Student: At the heart of this site, a tyrosine offers its ring and hydroxyl from a strand of the target, YmaF from Sporomusaceae. The sequence may be just one domain of the protein.

Target: MSEEQERKPGHEDNEGRRGVHVHGYNTLTEVADEHQHVIMGVSAPARLAEGSHIHRVRGRTSFHVDHWHWYDVLSGPAVAMPGGQHIHYFAGETSFDDNHTHDYSGVLGLSPDVMDDDCDDDKYYMMKPKYPKRD

Starting nanobody: QVQLQESGGGLVQPGGSLRLSCAASGDKVKIFIMGWYRQSPGKQRELVATILITGRAIHVYSVKGRFTISRENAKNAWYLQMNSLKPEDTGVYYCHALGGGSQESWGQGTQVTVSS

Folding the sequences together gives this model.
Amino acid sequence: MSEEQERKPGHEDNEGRRGVHVHGYNTLTEVADEHQHVIMGVSAPARLAEGSHIHRVRGRTSFHVDHWHWYDVLSGPAVAMPGGQHIHYFAGETSFDDNHTHDYSGVLGLSPDVMDDDCDDDKYYMMKPKYPKRD
Amino acid sequence: QVQLQESGGGLVQPGGSLRLSCAASGDKVKIFIMGWYRQSPGKQRELVATILITGRAIHVYSVKGRFTISRENAKNAWYLQMNSLKPEDTGVYYCHALGGGSQESWGQGTQVTVSS
């Protein structure tokens, strides 16, 4: 039991402090059924995975041609960028609505690797998405 | 699974050009994000360029204006045109693919050496 030392905030908990950061995103779906949608928003807070961290990316596409689609995907791991910042990639297929889907891919924009403090209790709900039922 | 094979590396003088190619094969070969990374000796693998499913290209600042990523969807292939090469561009270049659900695949790498 030589490791009774608890991890201190800011030194060994940088991954935990990263756990409260988010990324913005804005991308277009591939064209399907002669149209496309915008996928834009803010990711869920980080969570540890794949030797790094990832984010959930979920929401509704833009409303276009009298419908929208749901999307819900986990990002890939952090991709390091200059200045102690990082991005993530995400890709997937939307929900099936109006007899089609769209494929999409995008980038979670720059966010710092280290955060001082970002206390937010909403992260629990952001990690358990549900698609609405459809016909 | 998707298998990736790079080609087109080699030895070139500063100011020269090379064109790297990546071909994907295997089951469920729809690729949503295609990319190139590089690794210099003793350094971490770093992003060079990415191209999204819509064709939007993203290049890191150090290669912007000199390198161009492009894709051929019908062949599940993508390319990196490298112009005005510098000794700092020396390294092993890896192609990278992201499928639906963010599943990654990597090539084995092709050596690029820029030396006089």

How do the two meet?

Tutor: That tyrosine is Y89, with both chains numbered sequentially rather than by an antibody scheme. The binder's I33, T50 and L98 surround it. Further along, binder F32 and I53 lie against the target strand running from D103 to S105, and binder K30 forms salt bridges with target E30 and D103. Every structure and outcome here is computed, and no affinity is measured.

Student: What does T50S, in the binder's CDR2, do?

Tutor: It comes out ahead in the prediction and becomes the baseline for the next mutant. Serine, like threonine, hydrogen-bonds to target Y89 and rests against it. The methyl group seems dispensable, though the contacts don't explain why removing it helps.

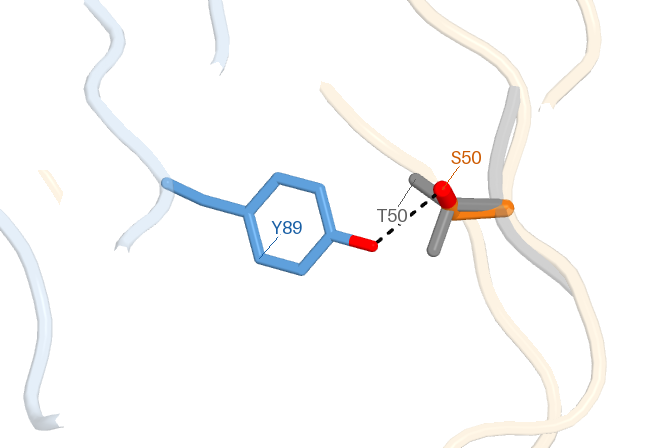
T50S beside target Y89, with the old side chain gray, the new one orange and target residues blue. The close-ups each come from a single predicted structure, whose polar contacts are dashed; only those that persist from model to model count as bonds in the text.

Student: And S102D, in CDR3?

Tutor: Predicted binding is much weaker, so serine stays. S102 hydrogen-bonds to the target backbone at L74 and A91 and touches S75, while aspartate holds no lasting contact. A carboxylate cannot donate a hydrogen bond, so it probably suits those backbone groups poorly.

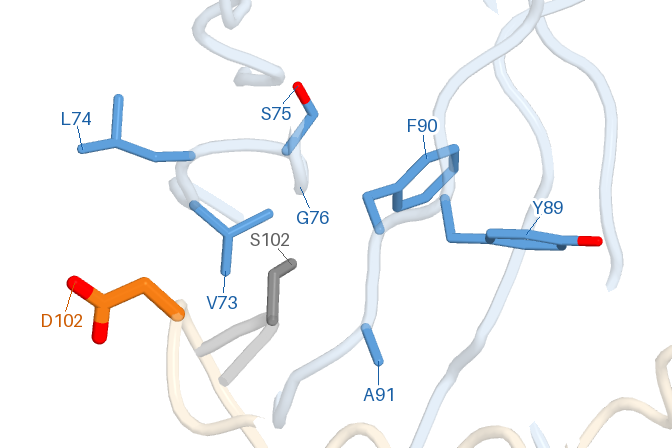
S102D with target L74, S75, A91 and their neighbours.

Student: What about S102R?

Tutor: The prediction is essentially unchanged, and the baseline stands. Arginine gives up serine's bonds but lies against target L74 and hydrogen-bonds to the backbone of S75. A different bond to the same stretch of backbone may compensate.

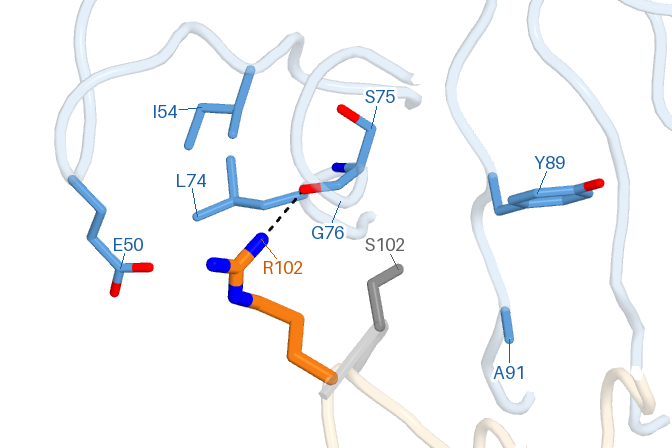
S102R near target L74, S75 and A91.

Student: Next door is Q103K.

Tutor: This mutant is predicted to bind more tightly, and it is the new baseline. Neither glutamine nor lysine keeps in touch with the target. Elsewhere, binder framework residues R45 and W106 now meet target Y131, and W106 also meets P132. Any benefit appears indirect.

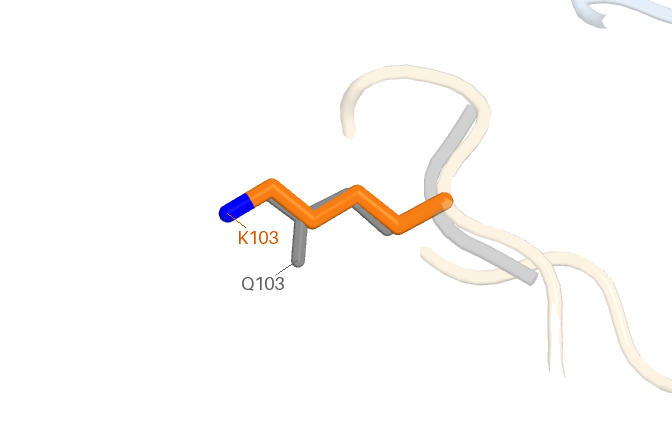
Q103K, with no target residue close enough to draw.

Student: Suppose I53L in CDR2 comes together with G101F in CDR3.

Tutor: The modelled interface deteriorates sharply, and neither is kept. Leucine preserves isoleucine's contacts with target E30, Y104 and S105 and adds D103. Phenylalanine preserves glycine's backbone hydrogen bond with target A91. The framework does lose Y131 and P132, but the local contacts don't account for the drop, and neither replacement can be singled out.

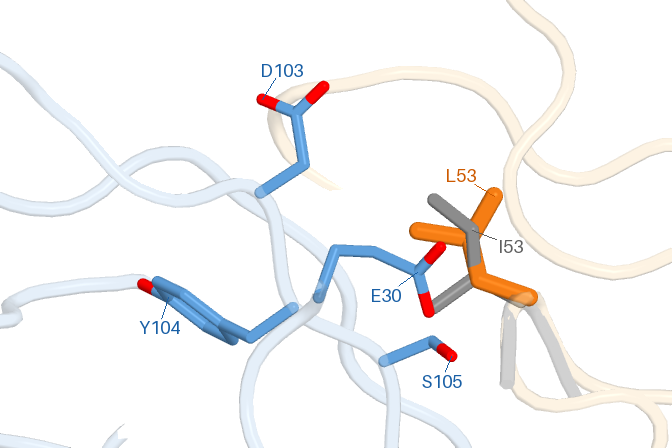
I53L among target E30, D103, Y104 and S105.

Student: How does I53K fare alone?

Tutor: It falls far behind in the prediction and is dropped. Lysine touches only target E30, losing the contacts with Y104 and S105, including the backbone hydrogen bond. Binder K30 also loses its salt bridge to E30. Despite the nearby acids, this position seems to need a snug fit more than a positive charge.

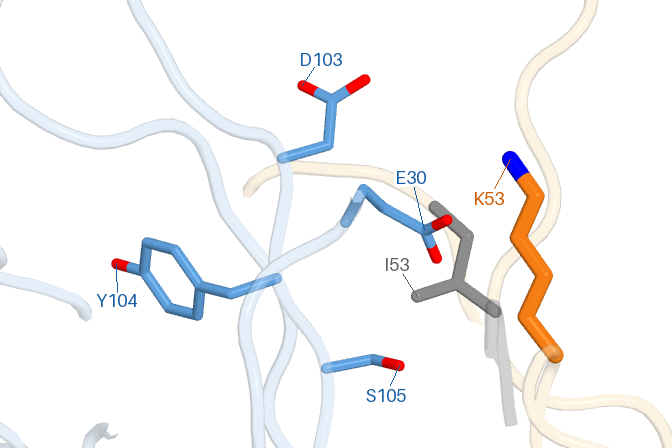
I53K with target E30, D103, Y104 and S105.

Student: Back in CDR3, what happens with G99M?

Tutor: It is predicted to weaken binding, so glycine remains. Glycine only grazes target A91, and methionine finds no stable partner. The neighbouring binder L98 comes away from target Y89 and F90, suggesting that a side chain here shifts the loop.

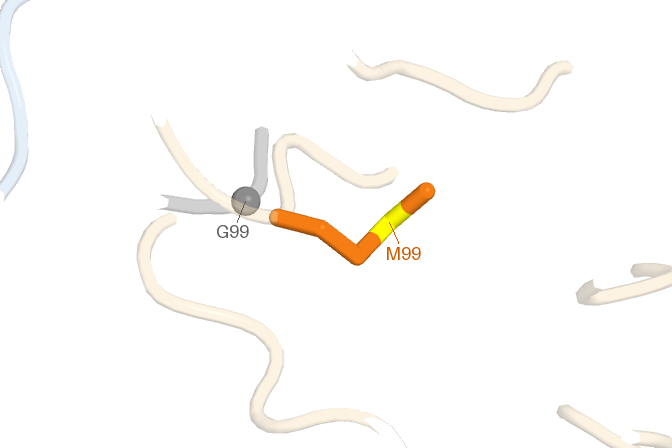
G99M, with no target residue within drawing range.

Student: And K30Y, in CDR1?

Tutor: Predicted binding is far weaker, and lysine stays. The mutant cannot be placed on the target with confidence, so its contacts are unknown. A neutral tyrosine cannot reproduce lysine's salt bridges with target E30 and D103, which is the likely cost.

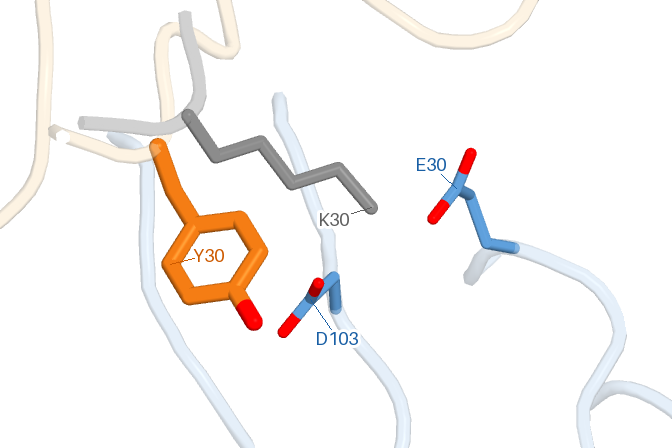
K30Y laid onto the earlier design's pose, beside target E30 and D103.

Student: What does S102T give?

Tutor: It comes out behind in the prediction and is set aside. Threonine touches target G76 and F90 but loses serine's hydrogen bonds to L74 and A91. Its extra methyl may misalign the hydroxyl. Serine and arginine, which both bond to the target backbone here, do better than threonine and aspartate, which don't.

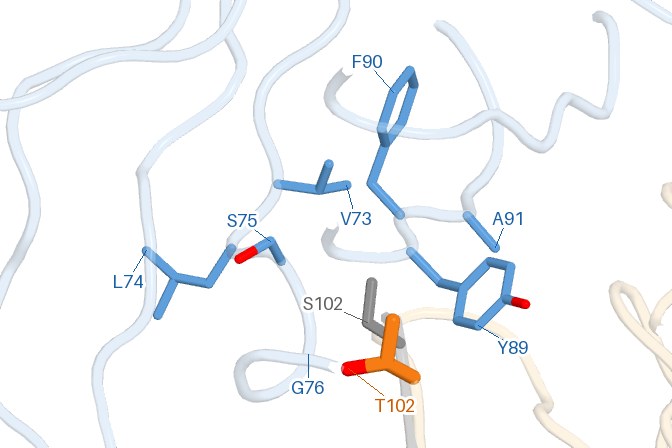
S102T near target L74, G76, F90 and A91.

Student: Now take M34E in CDR1 with G100R in CDR3.

Tutor: The modelled interface improves, and both enter the baseline. Position 34 has no persistent target contact as methionine or glutamate. At 100, glycine merely brushes target A91, whereas arginine reaches E93 and D103 and forms salt bridges. That pairing is an attractive explanation, but without either replacement alone, the credit belongs to the pair.

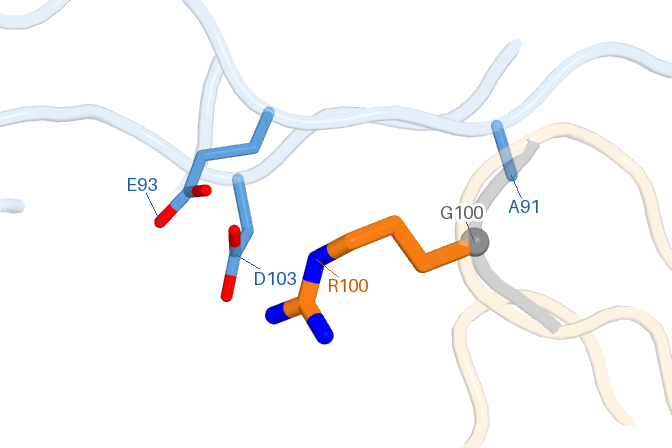
G100R with target A91, E93 and D103.

Student: What about S50D combined with G99Y?

Tutor: That mutant is predicted to bind much more weakly and is discarded. Aspartate keeps serine's hydrogen bond and contact with target Y89, and tyrosine, like glycine, hardly reaches A91. Binder framework contacts with target V79, P132 and R134 are lost. Burying a charge at 50 or crowding the loop at 99 could be responsible, and this mutant cannot separate them.

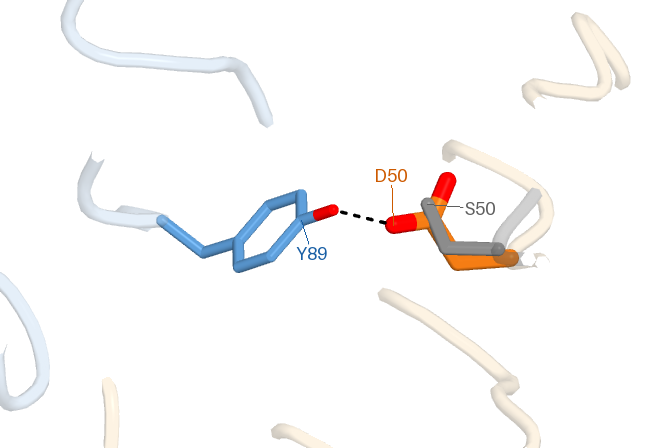
S50D beside target Y89.

Student: And I33Q in CDR1 with L52I in CDR2?

Tutor: Together they are predicted to weaken binding greatly, so the baseline stands. No reliable arrangement of the complex emerges. In the baseline, I33 lies against target Y89 and S105, and L52 against Y89 and G106. Making one polar and moving the other's branch point may disrupt the nonpolar cover over that tyrosine, though their shares are unknown.

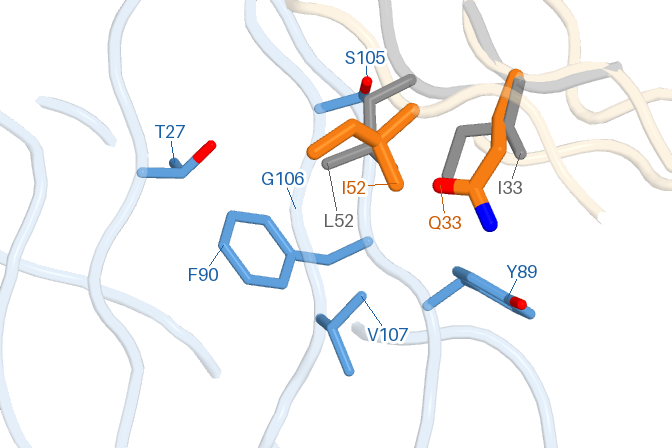
I33Q and L52I laid onto the earlier design's pose, near target Y89, S105 and G106.

Student: What does K28S do in CDR1?

Tutor: It leaves predicted binding about the same and is not adopted. Neither residue has a regular partner on the target, so this charge seems to matter little. Binder V92 and Y94 lose touch with target R134 without evident cost.

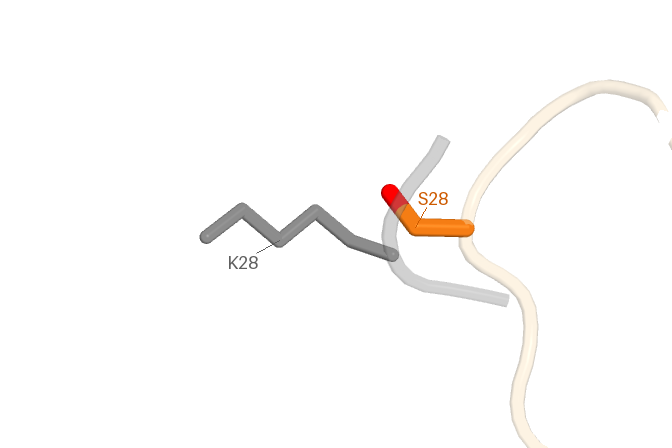
K28S, with no target residue near enough to show.

Student: Returning to CDR2, how about I53S?

Tutor: Predicted binding is weaker, and isoleucine is retained. Serine hydrogen-bonds to target E30 and S105 and keeps the backbone bond, but gives up isoleucine's close fit across E30, D103, Y104 and S105. The new polar bonds apparently don't repay the lost nonpolar surface.

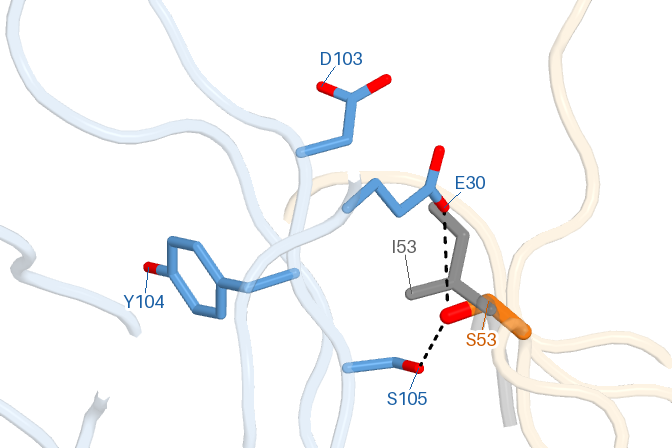
S53 in place of isoleucine (I53S), among target E30, D103, Y104 and S105.

Student: And L98V, in CDR3?

Tutor: The prediction hardly moves, so leucine stays. Leucine rests against target Y89, F90 and A91, while the shorter valine only skims A91, and binder R100 gains some contact with E93. Leucine's full reach seems unnecessary.

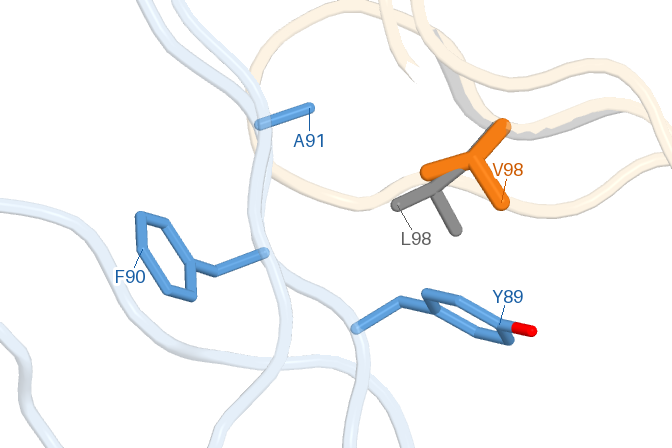
L98V beside target Y89, F90 and A91.

Student: What if L98E is paired with G101L?

Tutor: The pair comes out far behind in the prediction and is not carried forward. Glutamate makes only glancing contact with target Y89, and leucine at 101 loses glycine's backbone hydrogen bond to A91. Since valine also sheds contacts at 98 and is tolerated, the likelier causes are a charge beside the aromatic rings, a disturbed loop, or both.

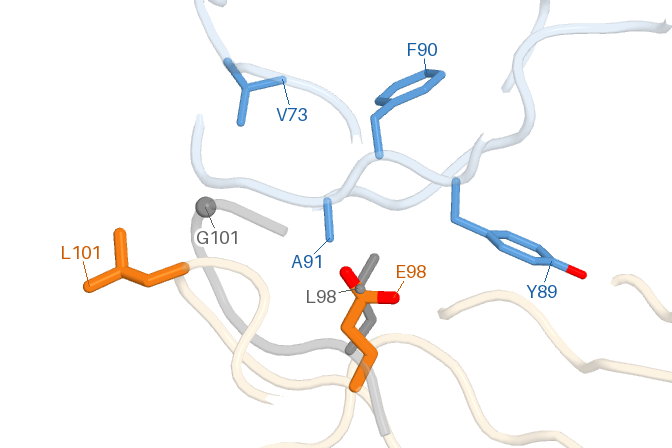
L98E and G101L with target V73, Y89, F90 and A91.

Student: How does I58G, in CDR2, compare?

Tutor: Predicted binding is roughly level, and the baseline is kept. Isoleucine sits at the fringe of target Y89 and V107, and glycine loses even that slight touch. Binder Y37 and R45 also leave target Y131, and R45 its bond to P132, so these contacts look dispensable.

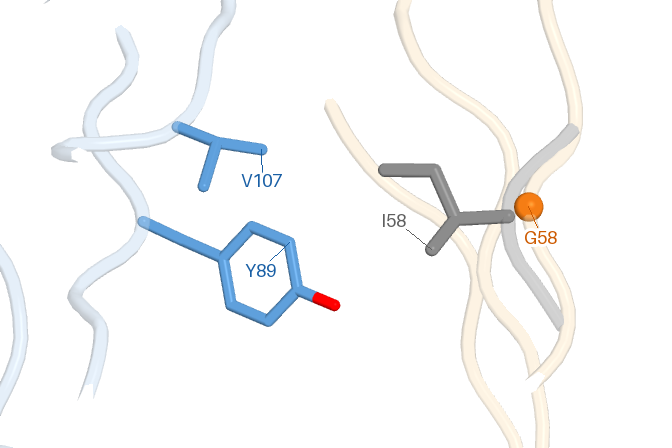
I58G near target Y89 and V107.

Student: And E104P, in CDR3?

Tutor: The modelled interface deteriorates badly, so glutamate stays. Binder E104 lies against target P77, and proline loses that contact. The same framework contacts vanish as with I58G, so they are an unlikely explanation. Proline restricts the backbone and lacks an amide hydrogen, and may distort the base of CDR3.

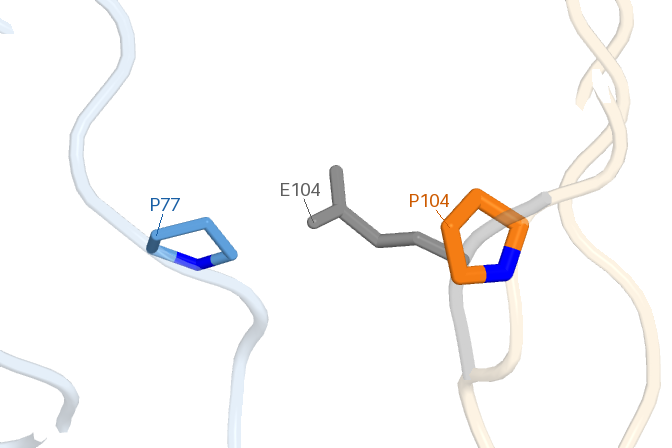
E104P beside target P77.

Student: Which design is best overall?

Tutor: The one carrying M34E, T50S, G100R and Q103K. It is far ahead of the start in the prediction, and its interface is modelled with confidence.

Final nanobody: QVQLQESGGGLVQPGGSLRLSCAASGDKVKIFIEGWYRQSPGKQRELVASILITGRAIHVYSVKGRFTISRENAKNAWYLQMNSLKPEDTGVYYCHALGRGSKESWGQGTQVTVSS

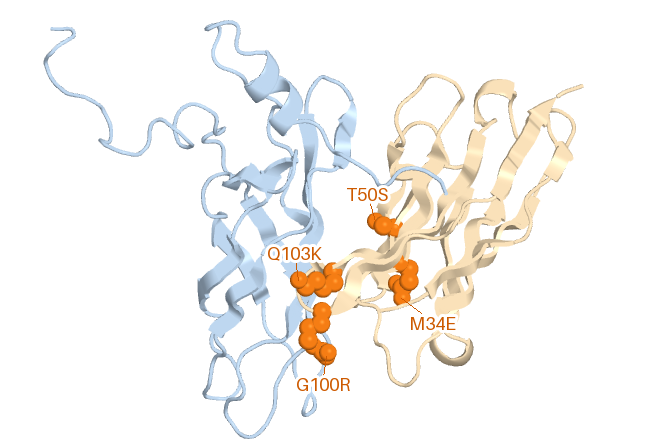
The whole final complex, with the target pale blue, the binder pale orange and side chains that differ from the start as orange spheres.

Student: So what does this target want from a binder?

Tutor: Around target Y89, the predictions favor a small hydroxyl at binder position 50 and nonpolar neighbours: I33 and L52, assessed only together, and leucine or valine at 98. They favor isoleucine at 53, against target Y104 and S105. Facing the acidic E30, E93 and D103, they favor binder K30 and probably R100, which arrives together with E34.

In CDR3 they favor serine at 102, bonding to the target backbone, with arginine an even alternative, followed by lysine at 103 and glutamate at 104. Glycines at 99 and 101 are the safer choice, although 101 only ever changes alongside another position. Positions 28 and 58 look forgiving.

The predictions argue against tyrosine at 30, lysine or serine at 53, bulk at 99, aspartate or threonine at 102, and proline at 104. Acids at 50 and 98, next to the target's tyrosine, are also suspect, though each appears only in a paired replacement.